Q: What surface does this minibinder cover on its target, a hemerythrin-like domain-containing protein from the Sinorhizobium/Ensifer group?

The target is: MITRIKGLAPSHGAQSRPPTKAAAEPLAWLAEAHKDQLAICDSLEAIADNLPEIDREICAYAARMLGPLLRELHAGEERLVFACIERRSGDDPALAAMLEELKYEHCEDECYAEELSEMLARLGAADASANAETAGYMLRGFFTNVRRHIAFEQECLRGILARHRGEQPGTLPA

The starting binder, 70 residues long, is: GEEEKREVRRQIKEVIQGMIGEYTPEEIEEIMEIVQTMSLEELETYLYMLQFRKPARRVVYQLKKMIGLV

Modelled complex:
């Protein structure tokens, strides 16, 4: 049985800094995780914009962190946010299908991140097989996909919240 | 209990402080005032969710620094 959960009421006047949203609502946590992913996209775009000029240290760092980071964030979204939403919405086959599509996109972006990381590692090592033009297309394809996925995810979840107006975020699954 | 809440609040503060470059001391103090009002269940949920974000925030800060955005 899912306990009724009320949404965060505007009980706190400091709207520009709502850390209580992160504490009390999985969607607030997700919004912060999305900001992190978008900041990474901005950084990847800066790398792409600077090509064919290459900062090898930056490329090597991005190659090491991108895959593991994205997996960790996606795991958090799926285990902490999607599961909570499913419990609050009850048995809803359309919602379940939507969340499966979002999980599928997570897998696609993770696979892309692996391929991109291999190219960035070659750039960081000044490998003769590295191709700056190919790296640029891969970088732009990747951050475009991530940005599009985040926008789609936010729209999907906004619709769910509209149907469940007034419910508070509950305790995360143990 | 009040002892358990105090311990979880301490852990939350340590995690937030470990998010290098994300919060000023003033912002941390503001967060901790809000955290002071939370139930134990809310505190434990917040701490758990912060742990999932900690690696991401470290990477974001480091990458911005390396490319000159901070």
């Amino acid at each position: 049985m899912i306990t009724r959960i009320k949404g965060l009421a505007p009980s706190h006047g400091a709207q520009s800094r709502p850390p209580t949203k992160a504490a009390a609502e999985p969607l607030a946590w997700l919004a912060e995780a999305h900001k992190d992913q978008l900041a990474i996209c901005d950084s990847l775009e800066a790398i792409a914009d600077n090509l064919p000029e290459i900062d090898r240290e930056i490329c090597a760092y991005a190659a090491r962190m991108l895959g593991p980071l994205l997996r960790e964030l996606h795991a958090g979204e799926e285990r902490l946010v999607f599961a909570c939403i499913e419990r609050r919405s009850g048995d809803d086959p359309a919602l379940a299908a939507m969340l499966e599509e979002l999980k599928y996109e997570h897998c696609e972006d993770e696979c892309y991140a692996e391929e991109l990381s291999e190219m960035l590692a070659r750039l960081g090592a000044a490998d003769a097989s590295a191709n700056a033009e190919t790296a640029g297309y891969m970088l732009r394809g990747f951050f475009t996909n991530v940005r599009r996925h985040i926008a789609f995810e936010q729209e999907c979840l906004r619709g769910i919240l509209a149907r469940h107006r007034g419910e508070q975020p509950g305790t995360l699954p143990a | 209990g009040e002892e358990e809440k105090r311990e979880v609040r301490r852990q939350i503060k340590e995690v937030i402080q470990g998010m290098i470059g994300e919060y000023t001391p003033e912002e941390i103090e503001e967060i901790m005032e809000i955290v002071q009002t939370m139930s134990l269940e809310e505190l434990e949920t917040y701490l758990y969710m912060l742990q999932f974000r900690k690696p991401a925030r470290r990477v974001v800060y480091q990458l911005k620094k390396m490319i000159g955005l901070v």

A: It covers a mostly helical face. The binder's third helix lies along nonpolar and aromatic target residues, including W29, I40, I58, Y61, M65, L69, L73 and L80, with the polar S43 and the acidic E32 and D36 alongside. Its second helix reaches the target's P19. All structures and binding outcomes here are a computer model's assessment of predicted interfaces, not measurements.

Q: Each trial alters the incumbent, the best design so far. What does M66N do to the starting binder?

A: M66, on the third helix, rests against the target's E57, I58 and Y61. With asparagine, the modelled interaction gets much weaker, so the starting design stays. No reliable bound arrangement emerges, but a short polar amide probably cannot cover I58 and Y61 as methionine does.

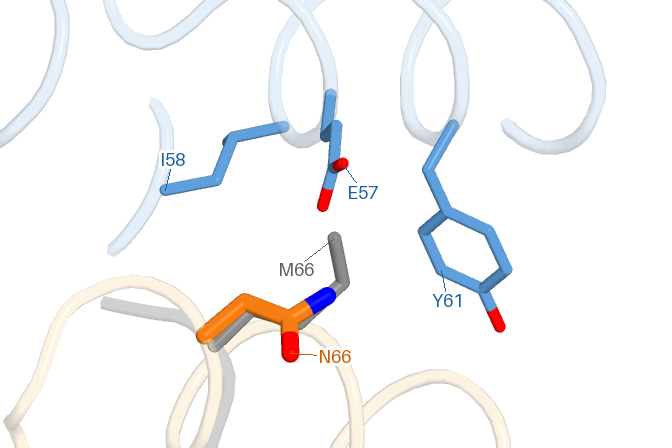
M66N is shown near target E57, I58 and Y61, with the old side chain gray, the new one orange and target residues blue. Here and below, any dashes link polar atoms that lie close in one sampled model; some don't hold up in repeat predictions, and the text doesn't count them.

Q: What about V59W?

A: V59, on the same helix, meets the target's M65 and L69. Tryptophan is expected to hurt, and valine stays. The variant's placement is uncertain; the large ring may not fit a space that suits a small branched side chain.

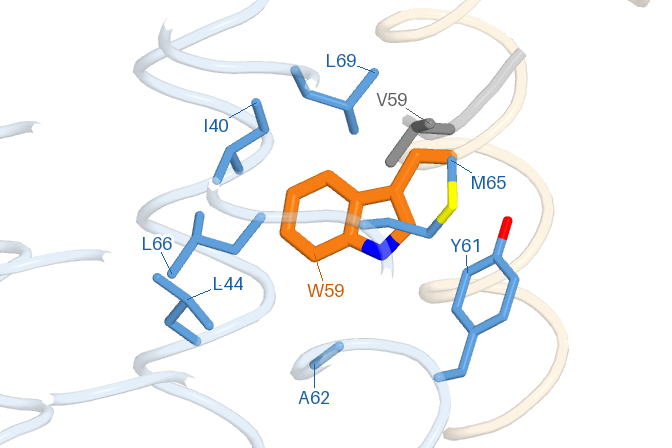
V59W is shown among target residues including I40, Y61, M65 and L69.

Q: How does E30D/L63E fare?

A: E30, on the second helix, has no consistent partner, while L63 lies against the target's S43 and Y61. The pair is expected to hurt badly and is dropped. The model cannot settle on a complex. Burying a charge in place of leucine is the likelier cause, though the changes are not separated.

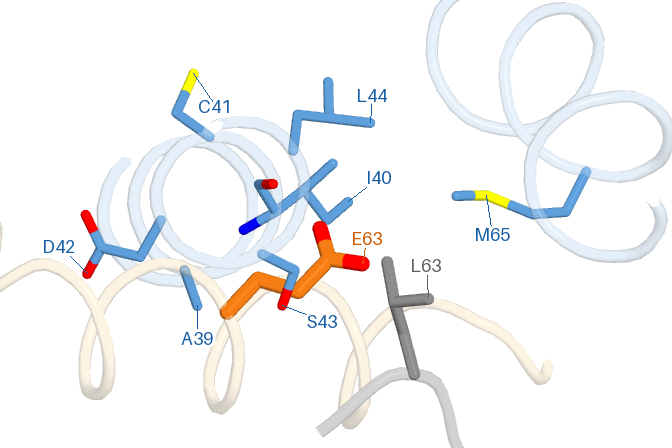
L63E is overlaid on the earlier design's pose, near target I40, S43 and M65.

Q: And I34D?

A: I34 is the second helix's contact with target P19. The modelled interaction gets stronger, making this the incumbent. The binder shifts, and D34 lies against target T20 with hydrogen bonds to it, including to its backbone. Binder Y46 also reaches T20. Aspartate seems to supply a polar anchor that isoleucine's side chain cannot.

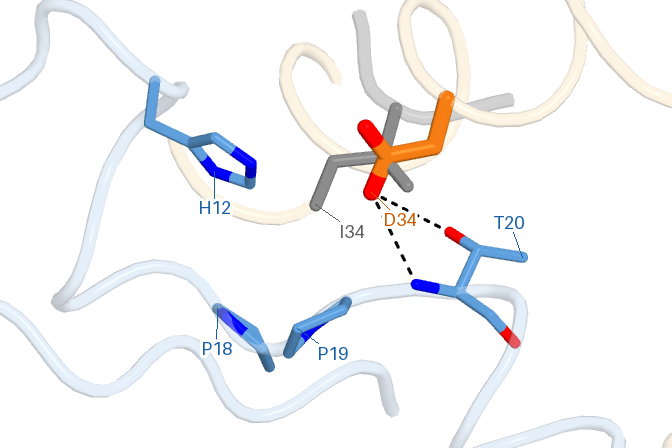
I34D is shown beside target P18, P19 and T20.

Q: What happens with R53I/M66W?

A: R53 leans on the target's W29 and E32 and forms salt bridges with E32 and D36; M66 covers target E57, I58 and Y61. A far weaker modelled interaction results, and neither change is kept. There is no dependable structure to inspect. Lost charge pairing, crowding by tryptophan or both could be responsible.

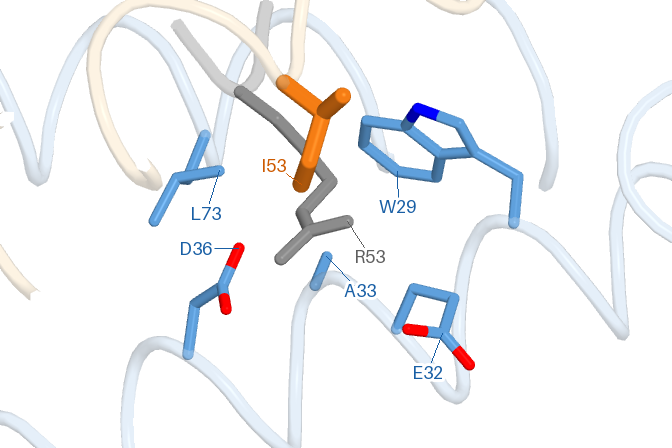
R53I is shown with target W29, E32 and D36.

Q: What does R57Q do?

A: In the incumbent, R57 forms a salt bridge with target D36. Glutamine is expected to hurt greatly, so it is not adopted. It removes a charge, but the model cannot place this variant reliably, and the contacts do not establish why the penalty is so large.

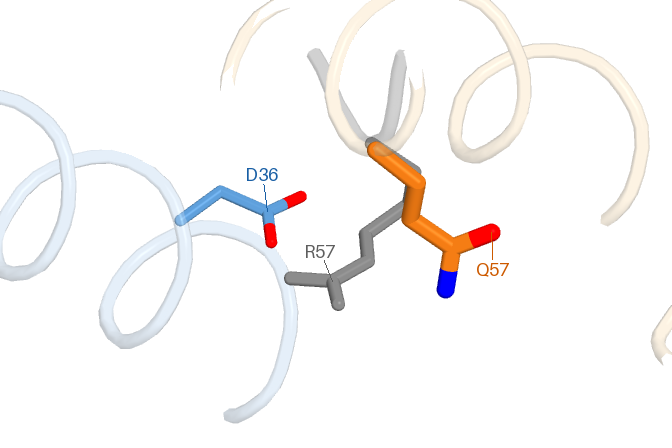
R57Q is shown beside target D36.

Q: How about M49R/Q62W?

A: M49 sits among the target's A24, P26, W29 and L80, with a backbone hydrogen bond to W29. Q62 touches target Y61. The modelled interaction gets much weaker, and the incumbent stands. With the new geometry unresolved, either a charge in a nonpolar patch or extra bulk beside Y61 is a plausible cause.

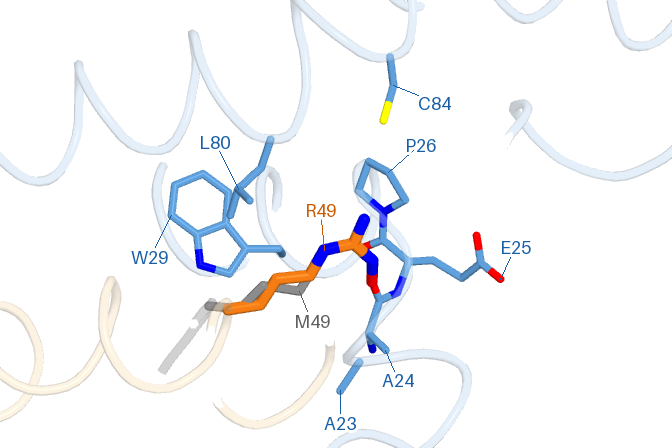
M49R is shown among target A24, P26, W29 and L80.

Q: What comes of Y48E?

A: Y48, on the third helix, rests on target L80. Glutamate is expected to help and joins the incumbent. E48 still touches L80 and now lies along target R79, forming a salt bridge with it, while binder F52 also reaches R79. Pairing with this positive charge probably explains the gain.

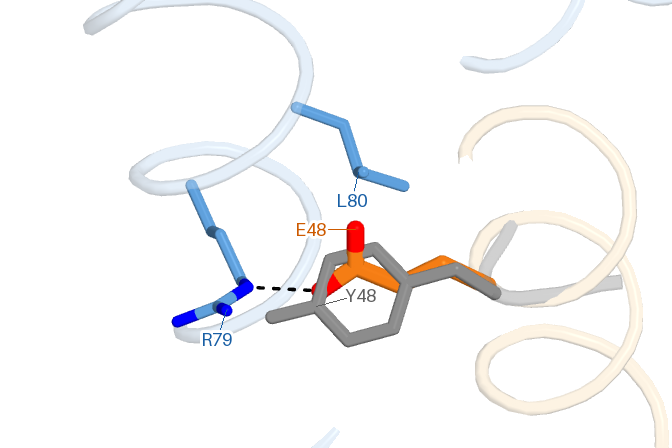
Y48E is shown with target R79 and L80.

Q: And R57V?

A: R57 still pairs with target D36. With valine, the modelled interaction gets stronger, and the change is carried forward. V57 only grazes D36, and binder I67 loses its contact with target A46, so the contacts do not explain the gain. The salt bridge is evidently dispensable here, which cautions against blaming its loss alone for the glutamine result.

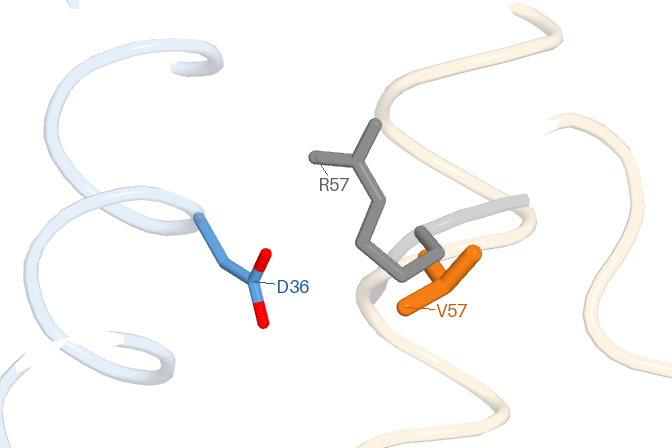
R57V is shown beside target D36.

Q: What does R53Y do?

A: R53 lies against the target's W29 and E32 and pairs with both E32 and D36. Tyrosine is expected to hurt severely, so arginine stays. No trustworthy complex is predicted. Both tyrosine and the earlier isoleucine lack a positive charge, suggesting that this acidic spot needs more than nonpolar contact.

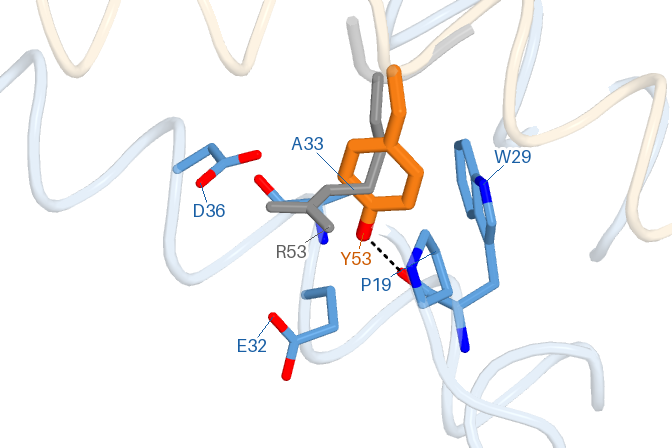
R53Y is shown near target W29, E32 and D36.

Q: How does M38W/I67Q turn out?

A: M38, in a binder loop, touches target K21, while I67, far along the third helix, meets target S43 and I58. The modelled interaction strengthens, and both changes enter the incumbent. W38 spreads across the target's T20, K21 and A24. Q67 hydrogen-bonds to S43, including its backbone, and binder V59 gains contact with target I40 and Y61. Broader packing and new hydrogen bonds could each contribute; the trial does not separate them.

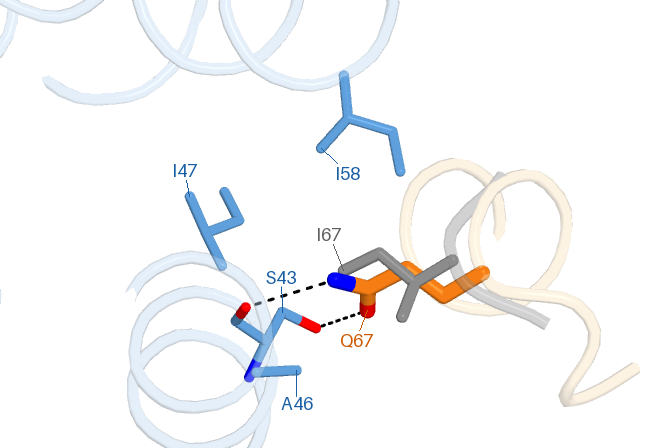
I67Q is shown with target S43, A46, I47 and I58.

Q: What about E22K/E42N?

A: E22, in a binder loop, sits near the similarly charged target E32, and E42 forms a salt bridge with target K21. Together the changes are expected to hurt, and they are discarded. K22 does pair with target E32 and D36, but N42 trades its bridge for contact with target A24. Binder W38 slips from T20 and K21 to the target's A22 and A23, and binder E30 loses a bridge to target R17. Those losses may outweigh the new pairing.

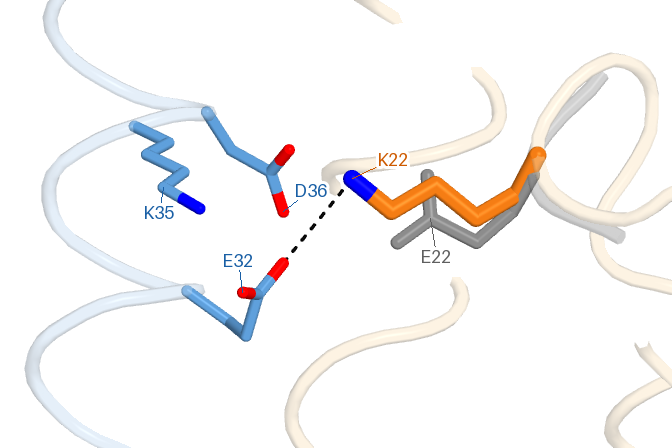
E22K is shown near target E32, K35 and D36.

Q: What is the effect of I31A?

A: I31, on the second helix, only brushes the target's R17 and T20. The modelled interaction is about the same, so the incumbent remains. A31 has no consistent target contact, and binder E30 loses its bridge to R17. Apparently these contacts contribute little.

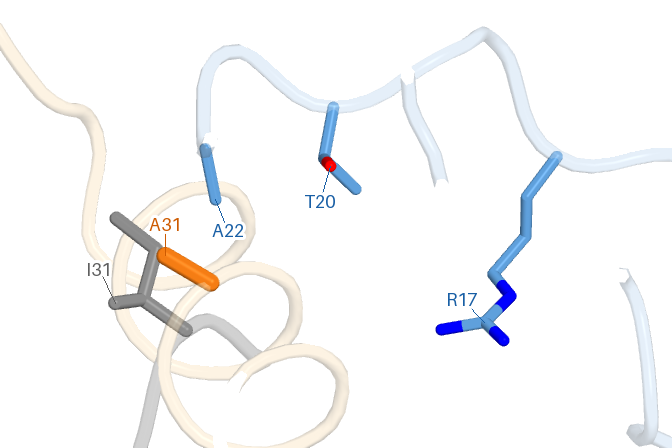
I31A is shown with target R17, T20 and A22.

Q: And I31V?

A: This replaces the same isoleucine, lightly touching target R17 and T20. Valine is expected neither to help nor to hurt, and is not kept. It just reaches T20, and the E30 bridge again disappears. Side-chain size seems to matter little over this range.

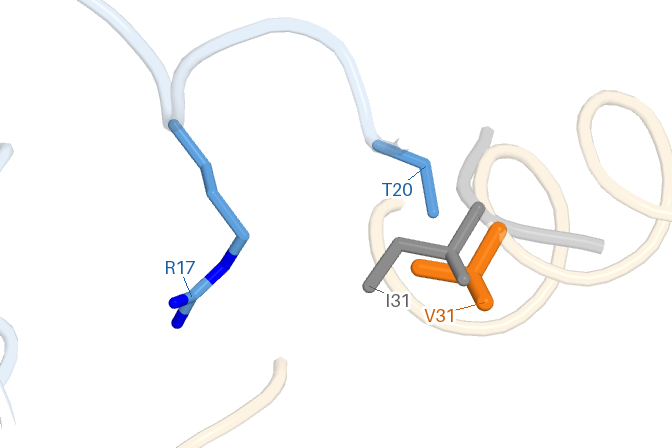
I31V is shown beside target R17 and T20.

Q: What does E30M do?

A: E30 makes that salt bridge with target R17. Methionine leaves the modelled interaction essentially unchanged, and the incumbent holds. M30 finds no lasting partner. A bridge to a target loop residue may be worth little because the loop can move and water competes for both charges.

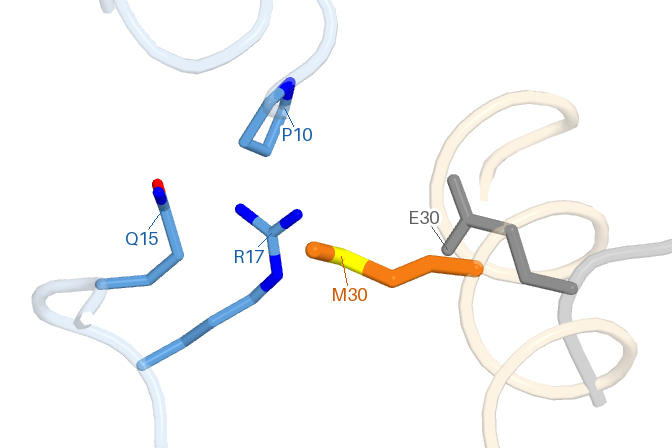
E30M is shown near target P10, Q15 and R17.

Q: How does F52I/R58N fare?

A: F52 touches the target's W29, E72, A75, G76, R79 and L80, whereas R58 only skims target Y61. The pair is expected to help and becomes the incumbent. I52 sits against target W29, L73, G76 and L80, N58 still skims Y61, and binder M49 loses contact with target E25 and P26. Isoleucine may fit the nonpolar patch more neatly, but neither change can be credited alone.

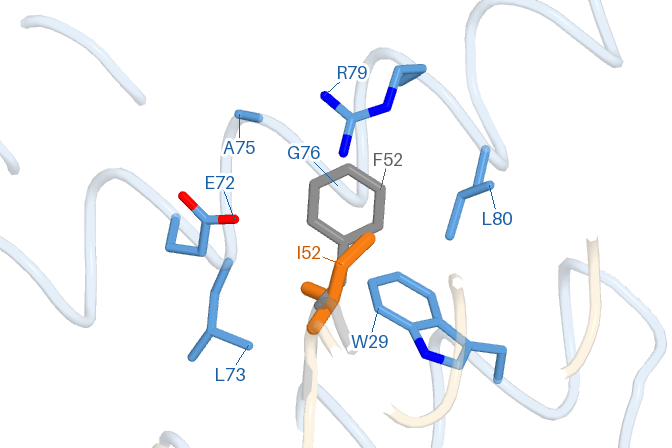
F52I is shown among target W29, L73, G76, R79 and L80.

Q: What happens with E27D?

A: E27, on the second helix, lies against target R17. The modelled interaction stays about level, so glutamate remains. D27 keeps the contact and adds a salt bridge, again suggesting that an extra charge pair with R17 counts for little.

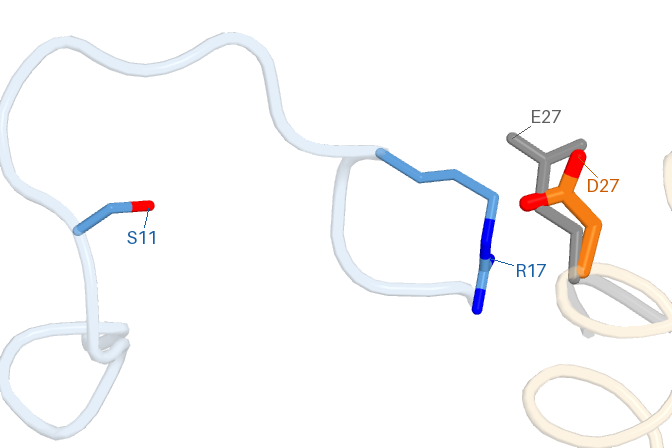
E27D is shown with target S11 and R17.

Q: And I52V?

A: I52 contacts the target's W29, L73, G76 and L80. No appreciable difference is expected, and isoleucine stays. V52 retains only W29 and L73, binder E48 picks up contact with L80, and binder R53 loses its bridge to target E32. The neighbouring contact may partly compensate for the smaller side chain.

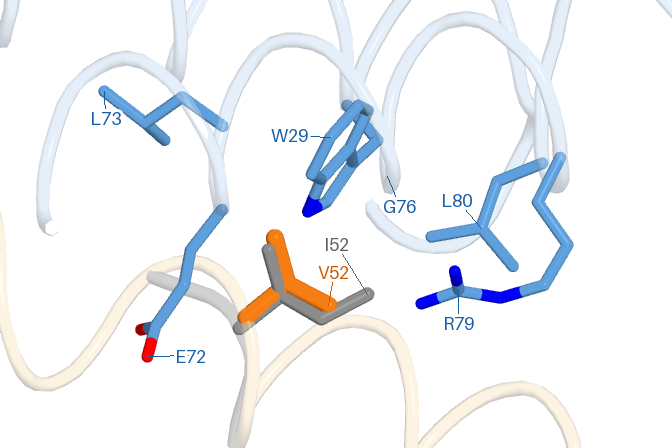
I52V is shown near target W29, L73, G76 and L80.

Q: Which design is best overall?

A: It is the incumbent carrying I34D/M38W/Y48E/F52I/R57V/R58N/I67Q. Its modelled interaction is far stronger than the starting design's, and its interface is predicted with confidence.

Its sequence is: GEEEKREVRRQIKEVIQGMIGEYTPEEIEEIMEDVQTWSLEELETYLEMLQIRKPAVNVVYQLKKMQGLV

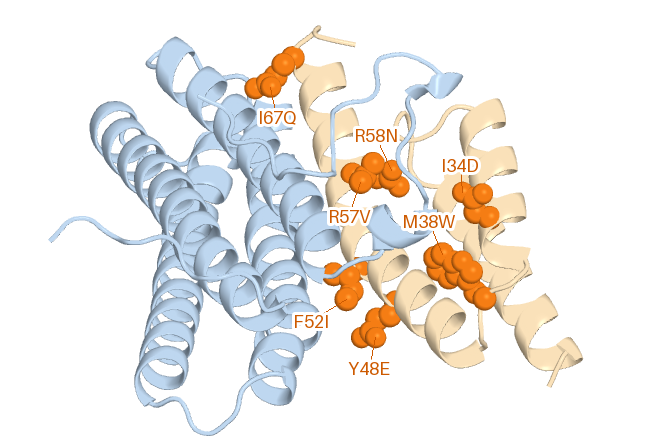
The whole final complex is shown with the target pale blue, the binder pale orange and side chains that differ from the start as orange spheres.

Q: What does this target want from a binder?

A: The predictions favor a helix that lays nonpolar side chains of modest bulk along the target's helical face. Binder M49 and I52 cover the region around target W29, with valine also tolerated at 52. Binder A56, V59 and V60 fill the middle, and L63 and M66 meet target Y61. Among these, the binder's 53 is best left as arginine, facing target E32 and D36.

Around that core, they favor aspartate at binder position 34 to hydrogen-bond with target T20, glutamate at 48 to pair with target R79, and valine at 57, for reasons the contacts leave open. Tryptophan at 38 with glutamine at 67, and isoleucine at 52 with asparagine at 58, are supported only as pairs. Binder positions 27, 30 and 31 look tolerant of the changes tried.

The predictions argue against tyrosine at 53, glutamine at 57, a bulky ring at 59 and a short polar residue at 66. Charges at 49 or 63, tryptophan at 62 or 66, and E22K/E42N also look risky, though that evidence comes from combined changes.